An antibody against this site on bacterial Immunity protein 22 faces a chemically mixed surface, where a polar amino-terminal loop adjoins strands bearing aliphatic and aromatic side chains and a helical stretch rich in charge. Any polar group that the antibody covers loses water and needs something in exchange. All structures and binding outcomes described here are computed predictions, and none is an experimental measurement.

Target sequence: MASNKQCFLVNIWIGIADENFGNYIDQDRYGDECAFCQDIGQRYDVDTFSVYVAENLVDLDDLIVEIPFSESYEDVLIGKCNEIGLTKANAYISILNEKLEIADKTKDFSGLRFIGTFYYYLPDEWSKNGVI

Starting antibody Fv: VH: QVQLVQSGAEVKKPGSSVKVSCKASGGILKYDAINWVRQAPGQGLEWMGGIEPSPDIINYAQKFQGRVTITADKSTSTAYMELSSLRSEDTAVYYCARASAELGFEPSALDVWGQGTTVTVSS VL: QSVLTQPPSASGTPGQRVTISCSGSSSDTGLLGLNWYQQLPGTAPKLLIYDDDERLSGVPDRFSGSKSGTSASLAISGLQSEDEADYYCAAWDRSQSVLVFGGGIKLTVL

Here is the predicted structure of the unmutated complex.
């Protein structure tokens, strides 16, 4: 009998990045004044932070496949995005392995929406070799 | 409306096995996790295990590891829990319950419950 | 593995507000969103609150959940005789991938 697979967290924002997005997420330049960091209530760990901005709007399927470990949660994430009327986007942020205490989950994150926190599982080859 | 309907009550002898079925309406099993929770007379709720929408994601409580087998048949929208090597302390009501992907995407927020299946283990 | 602890019983009087507690163990860093269940005598449990404080559709707004650190509470305002039931907290332990239930608390409405 295999033991249970450990599950992990991922926090996801998706939307249409506005012109200030780069400055918004830049904690190296702004430190504690980083606006994204203030909105999520903490500095982010660069090793578990992922961001992507495409030049043009794309379908959600094309964007979501690029998010870390999306195989675990892509169907639910797409459904949630459709519920809020988000059918095309050009950007995502993901933060792994953190339970965030976001004060206002419904605010604008420089053009992105906080979609939620999801569960992911490591691929089998990763499960054999490591721990995050 | 989503419903979970379980198989009927069972009386079993020690050392035997029981297999309880849980039939879902409305296509529930395709995207939602099914969990199994038991309750002995006068006792609290005890999670036994669950099966995620992928057949490769099955979780068991450590206490039942090796005695419980959880499976699902997507074509009939039916989940099963089999408990082997029964003993008197396995006398309980056995529930199946759904964790909906729509409720914050937790595998554990059990928003729909079956009616329960009473399993009595006596000599 | 994580443990959720509840007192065995609580009581209140009609019209009052009662608070039912649930405490996590020292290993609660793996626990995710707390859920609350009501179980009326002879029936299956019913989900009231998920993700610490989100009320399931159809649950009266006099039920509310909160969480602070390792402690969580279910508050029932305007207490009614039909609120007499067993109440369970539960949470998912992501490090072990198991669902943890509290021991339950019997609420008596006097």
């Amino acid at each position: 009998m295999a033991s249970n697979k450990q599950c992990f967290l991922v926090n996801i924002w998706i939307g249409i990045a506005d012109e200030n997005f780069g400055n918004y997420i830049d904690q190296d330049r702004y430190g504690d004044e980083c606006a994204f960091c203030q909105d999520i209530g903490q500095r982010y760990d660069v090793d578990t932070f992922s961001v992507y901005v495409a030049e043009n709007l794309v379908d959600l399927d094309d964007l979501i496949v690029e998010i870390p470990f999306s195989e675990s949660y892509e169907d639910v994430l797409i459904g949630k995005c459709n519920e809020i009327g988000l059918t095309k986007a050009n950007a995502y942020i993901s933060i792994l392995n953190e339970k965030l205490e976001i004060a206002d989950k419904t605010k604008d994150f420089s053009g992105l929406r906080f979609i939620g926190t999801f569960y992911y599982y490591l691929p089998d080859e990763w499960s054999k070799n490591g721990v995050i | 409306q989503v419903q979970l309907v379980q198989s009927g009550a069972e009386v079993k002898k020690p050392g035997s096995s029981v297999k309880v079925s849980c039939k879902a309406s409305g296509g529930i099993l395709k995207y939602d996790a099914i969990n199994w929770v038991r309750q002995a007379p006068g006792q609290g709720l005890e999670w036994m295990g669950g099966i995620e929408p992928s057949p490769d994601i099955i979780n068991y409580a450590q206490k039942f590891q090796g005695r419980v087998t959880i499976t699902a048949d997507k074509s009939t929208s039916t989940a099963y829990m089999e408990l082997s090597s029964l003993r008197s302390e396995d006398t309980a009501v056995y529930y199946c319950a759904r964790a909906s992907a729509e409720l914050g995407f937790e595998p554990s927020a059990l928003d729909v419950w079956g009616q329960g299946t009473t399993v009595t283990v006596s000599s | 593995q994580s443990v959720l602890t509840q007192p065995p019983s609580a009581s209140g009087t009609p019209g009052q507000r009662v608070t039912i507690s649930c405490s996590g163990s020292s290993s609660d860093t793996g626990l995710l969103g707390l859920n609350w269940y009501q179980q009326l005598p002879g029936t299956a449990p019913k989900l009231l609150i998920y993700d610490d404080d989100e009320r399931l559709s159809g649950v009266p707004d006099r039920f509310s959940g909160s969480k602070s650190g390792t402690s969580a509470s279910l508050a029932i305002s305007g207490l009614q005789s039909e609120d007499e039931a067993d109440y369970y907290c539960a949470a998912w332990d992501r490090s072990q991938s198991v669902l943890v239930f509290g021991g339950g608390i019997k609420l008596t409405v006097l």

Numbering runs sequentially along each chain and follows no antibody scheme. In the starting model, heavy-chain CDR-H3 lies across the target's helix and strands, while light-chain CDR-L3 runs beside the amino-terminal loop. Each candidate is made from, and ranked against, the best design so far, called the reference.

The first candidate carries heavy-chain L29S, in CDR-H1, where the leucine has no persistent contact with the target. Its predicted affinity stays about level with the reference. The serine makes no persistent contact either, which probably explains the tolerance. Elsewhere, heavy-chain Y31 meets target V76 and heavy-chain F105 leaves target K80. The swap is not retained.

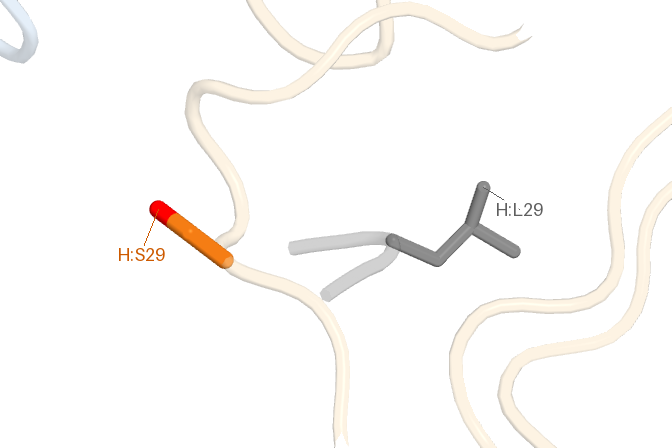
Heavy-chain L29S, with the old binder laid onto the new pose, the old side chain gray and the new one orange; target residues, blue in close-ups, are here too distant to be drawn. The close-ups each come from a single predicted structure, whose polar contacts are dashed; the description keeps to bonds found in a majority of the models.

Heavy-chain N59T replaces a CDR-H2 asparagine that rests against target N4. The model reports impaired binding. It cannot place this candidate on the target reliably, so no new contacts can be described. A shorter, β-branched side chain may fit poorly beside target N4, but this is conjecture. The reference keeps its asparagine.

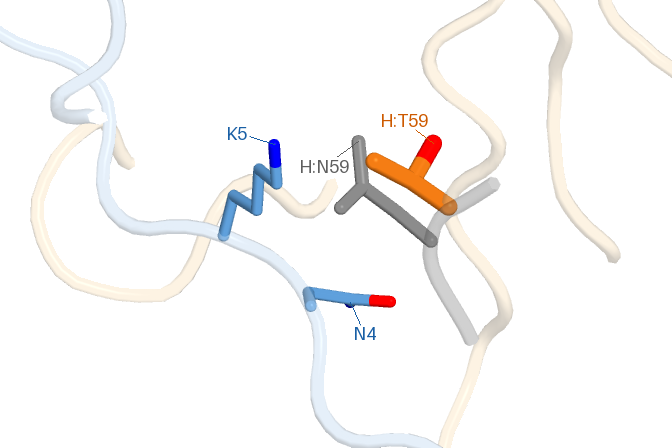
Heavy-chain N59T, shown with target N4 and K5.

Consider heavy-chain E102Y/light-chain R94G. The CDR-H3 glutamate has no lasting target contact, whereas the CDR-L3 arginine lies against target C7 and L9 and shares a main-chain hydrogen bond with C7. Relative to the reference, predicted affinity is raised. The tyrosine reaches the target helix at G79 and K80, and heavy-chain F105 gains contact with target T117. The glycine keeps the main-chain bond but loses the arginine's packing. Aromatic cover for the helix is a plausible source of the gain, although the paired swaps cannot be credited separately. This candidate becomes the reference.

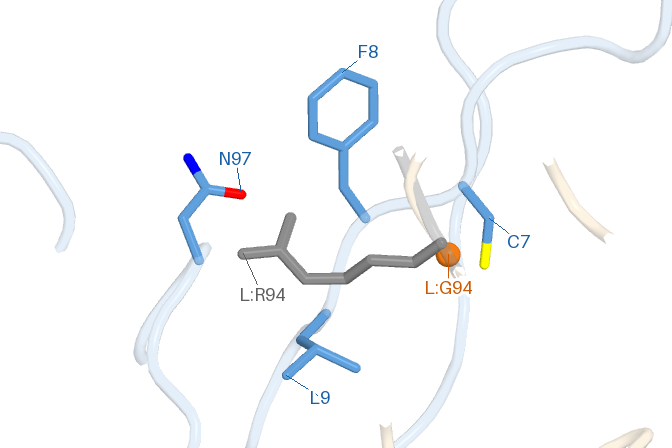
Light-chain R94G, shown with target C7, F8, L9 and N97.

Light-chain L32K alters a CDR-L1 leucine that contacts target L9 and Y119. The swap is predicted to weaken binding. The lysine still reaches target L9 but exchanges Y119 for K99 as its other neighbour. A positive charge is probably unwelcome between a hydrophobic side chain and another lysine, and the leucine stays.

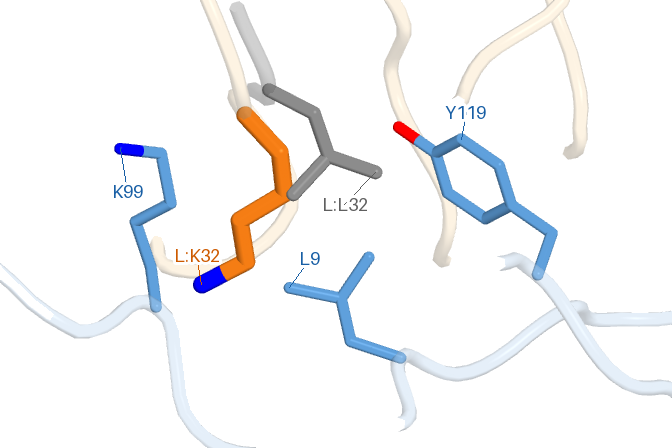
Light-chain L32K, shown with target L9, K99 and Y119.

Light-chain D51G/S95G changes a CDR-L2 aspartate that forms a salt bridge with target K105 and a CDR-L3 serine that grazes target Q6. The prediction for this candidate is approximate parity in affinity. The salt bridge disappears, light-chain G95 remains marginally in touch with target Q6, and heavy-chain E52 settles against target Y121. The bridge may be worth little, as is common for ion pairs exposed to water, though the swaps could also offset each other. Neither is carried forward.

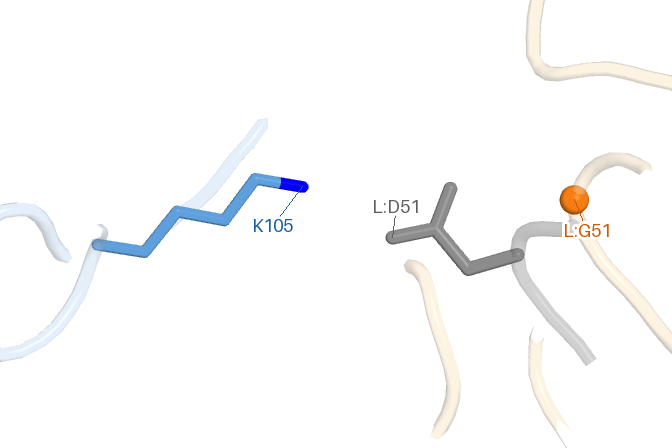
Light-chain D51G, shown with target K105.

Heavy-chain E106L replaces a CDR-H3 glutamate lying against target Y119. The candidate's computed affinity rises above that of the reference. The leucine only brushes target C7, L9 and Y119, but its surroundings rearrange. Heavy-chain E52 now hydrogen-bonds to target Y119 and contacts both that ring and Y121, while light-chain L32 and W92 lose their contact with target Y119. Because the leucine itself touches so little, the benefit may come mainly from removing a carboxylate from a largely nonpolar patch. The swap enters the reference.

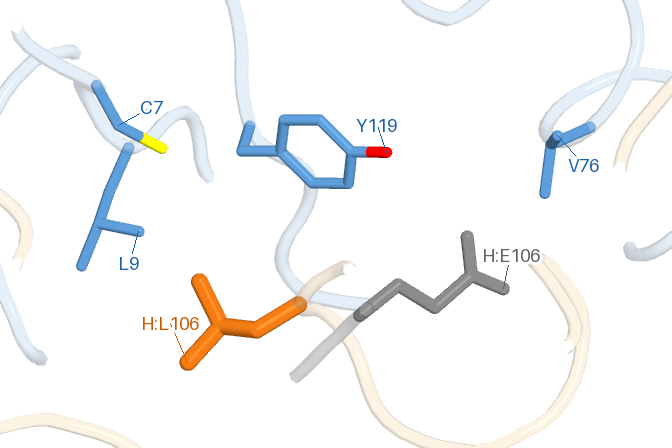
Heavy-chain E106L, shown with target C7, L9, V76 and Y119.

Heavy-chain E52N shortens and neutralizes the CDR-H2 glutamate, which in the current reference lies against target Y119 and Y121 and hydrogen-bonds to both. The model returns essentially unaltered binding. The asparagine retains only a glancing contact with target Y119, while heavy-chain P55 meets target Y121 and heavy-chain Q65 meets target A2. Either these contacts compensate, or the glutamate's hydrogen bonds only just repay the cost of taking its charge out of water. The glutamate is kept.

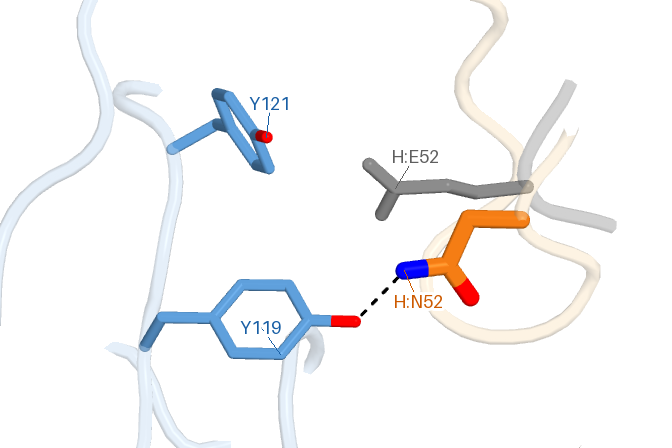
Heavy-chain E52N, shown with target Y119 and Y121.

Next is light-chain G94L, at the CDR-L3 glycine whose sole contact is the main-chain hydrogen bond with target C7. Modelled affinity is higher than for the reference. The leucine preserves that bond and adds side-chain contact with target C7 and L9. It thus covers the residues that the starting arginine touches, but without a charge, which probably suits this nonpolar surface. It may also make the loop less flexible than glycine does. This candidate is the new reference.

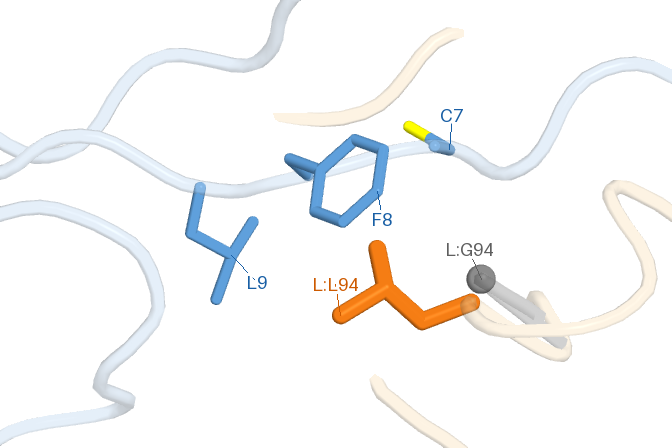
Light-chain G94L, shown with target C7, F8 and L9.

Heavy-chain Y102F removes the hydroxyl from the CDR-H3 tyrosine, which in this reference sits on target V76. The swap has little effect on predicted binding. The phenylalanine lies further along the target helix, against G79, K80 and E83, and heavy-chain P55 picks up target Y121. The hydroxyl therefore seems dispensable, and the helix appears to accept a ring in more than one place. The reference retains tyrosine.

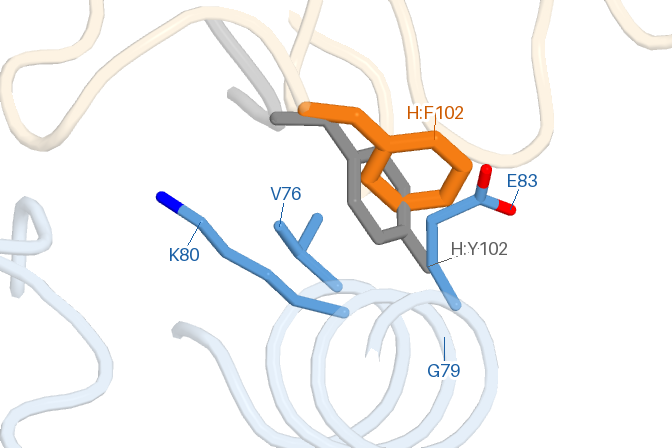
Heavy-chain Y102F, with the old binder laid onto the new pose, shown with target V76, G79, K80 and E83.

Light-chain S97Y replaces a CDR-L3 serine that hydrogen-bonds to the backbone of target K5 and C7 and, through its own backbone, to target N4. The result is a large loss of predicted affinity. The tyrosine hydrogen-bonds to target Q6 and leans on Q6 and C7, but all of the serine's bonds are gone. Light-chain L94 loses its packing against target C7 and meets K99, heavy-chain E52 loses its bond to target Y121, and light-chain K67 forms a salt bridge with target E101. The ring is probably too bulky for a position so close to the target's main chain and displaces the surrounding interface. The swap is discarded.

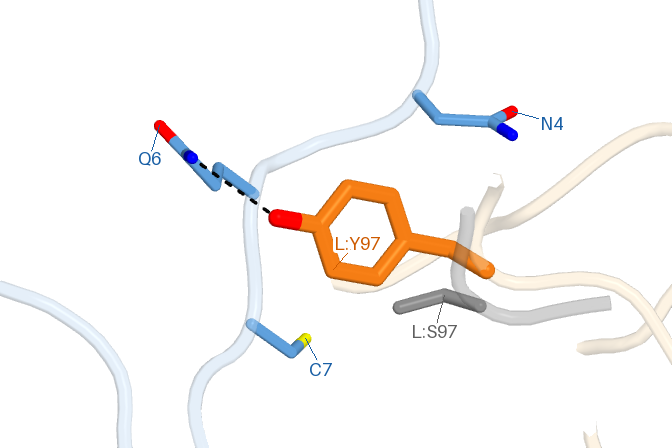
Light-chain S97Y, with the old binder laid onto the new pose, shown with target N4, Q6 and C7.

Heavy-chain P107G/light-chain L32R changes the CDR-H3 proline that rests on target Y119 and the CDR-L1 leucine, now only lightly in contact with target L9 and K99. This candidate's predicted affinity sinks far below the reference. The glycine holds no stable contact, and the arginine lies against target K99. CDR-H3 also shifts: heavy-chain F105 meets target Y119, and heavy-chain L106 touches target V76 and makes a backbone hydrogen bond to Y119. A looser loop and repulsion between like charges could both contribute, the latter in keeping with light-chain L32K, but their shares are unresolved. The reference is unchanged.

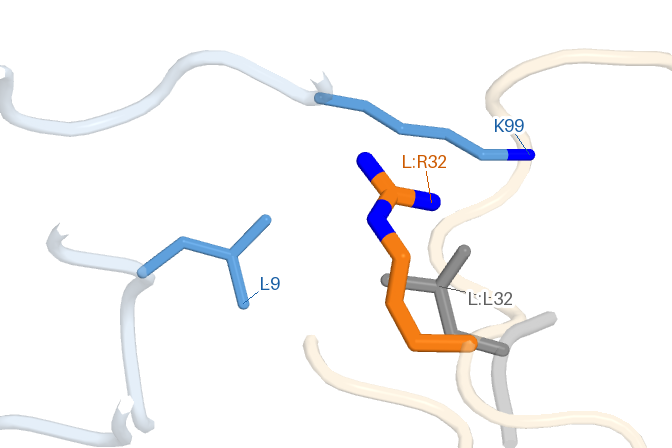
Light-chain L32R, shown with target L9 and K99.

Heavy-chain P107K changes only the proline beside target Y119. The model indicates weaker binding. The lysine still contacts target Y119, and heavy-chain L106 joins it there, so the contacts alone do not explain the loss. Proline may hold CDR-H3 in a useful shape, an inference that also fits the candidate with glycine at this position. The proline remains.

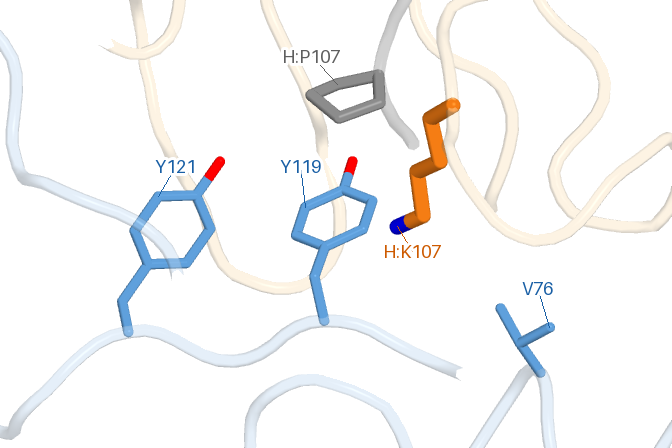
Heavy-chain P107K, shown with target V76, Y119 and Y121.

Consider heavy-chain Y102E/light-chain S97N, which replaces the tyrosine on target V76 and the serine bonded to target N4, K5 and C7. Relative to the reference, predicted affinity is sharply lowered. The glutamate finds no lasting partner, as in the starting design. The asparagine keeps the bonds to target N4 and K5 but touches C7 without bonding to its backbone. Heavy-chain P55 and L106 gain contact with target Y121 and Y119, respectively. Losing the ring from the helix and losing the bond to target C7 are both likely costs, which this pairing cannot separate. Neither swap is kept.

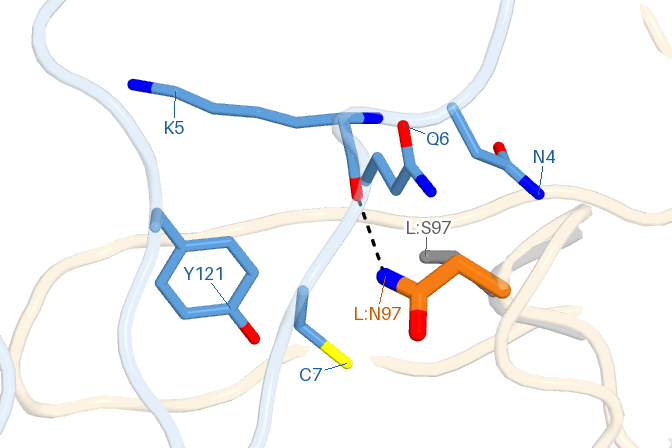
Light-chain S97N, shown with target N4, K5, Q6, C7 and Y121.

Heavy-chain Y31N/P55L exchanges a CDR-H1 tyrosine that contacts target D75 and V76 and a CDR-H2 proline with no consistent contact in the reference. Together the swaps are predicted to improve binding. The asparagine keeps the contact with target V76, and the leucine reaches target S72 and Y121. Added nonpolar contact from the leucine is a reasonable explanation, but the smaller residue beside the helix may help as well. Both swaps are carried forward.

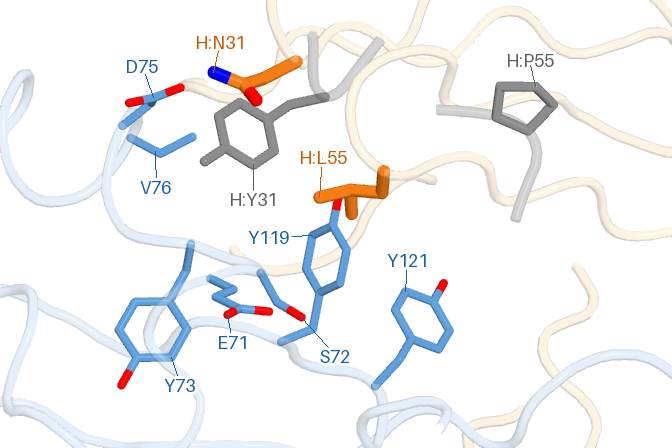
Heavy-chain Y31N/P55L, shown with nearby target residues including S72, D75, V76 and Y121.

The best design of the series combines heavy-chain Y31N/P55L/E102Y/E106L with light-chain R94L. Its predicted binding ranks far above that of the start, and its interface, which also includes a salt bridge between heavy-chain K30 and target D75, is modelled with confidence.

Final antibody Fv: VH: QVQLVQSGAEVKKPGSSVKVSCKASGGILKNDAINWVRQAPGQGLEWMGGIEPSLDIINYAQKFQGRVTITADKSTSTAYMELSSLRSEDTAVYYCARASAYLGFLPSALDVWGQGTTVTVSS VL: QSVLTQPPSASGTPGQRVTISCSGSSSDTGLLGLNWYQQLPGTAPKLLIYDDDERLSGVPDRFSGSKSGTSASLAISGLQSEDEADYYCAAWDLSQSVLVFGGGIKLTVL

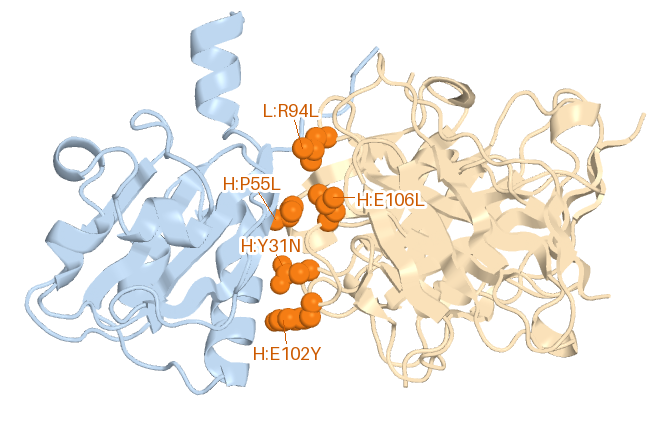
The whole final complex, with the target pale blue, the binder pale orange and the side chains that differ from the start as orange spheres.

The predictions favor a binder that meets the target's amino-terminal backbone with closely fitted hydrogen bonds and covers the neighbouring nonpolar surface with uncharged side chains. At the loop, this means a small serine at light-chain 97, asparagine at heavy-chain 59 beside target N4, and leucine at light-chain 94 over target C7 and L9. Around target Y119, it means proline at heavy-chain 107 and leucine in preference to glutamate at heavy-chain 106. The favored design also places an aromatic ring at heavy-chain 102 on the helix, where tyrosine and phenylalanine serve about equally, and leucine at heavy-chain 55 beside target Y121, although the advantage of each is seen only in paired swaps.

The light-chain D51 salt bridge and the heavy-chain E52 hydrogen bonds appear to matter less. The changes to avoid, on these predictions, are bulk at light-chain 97, threonine at heavy-chain 59, a flexible residue in place of heavy-chain P107, and positive charge at light-chain 32 next to target K99.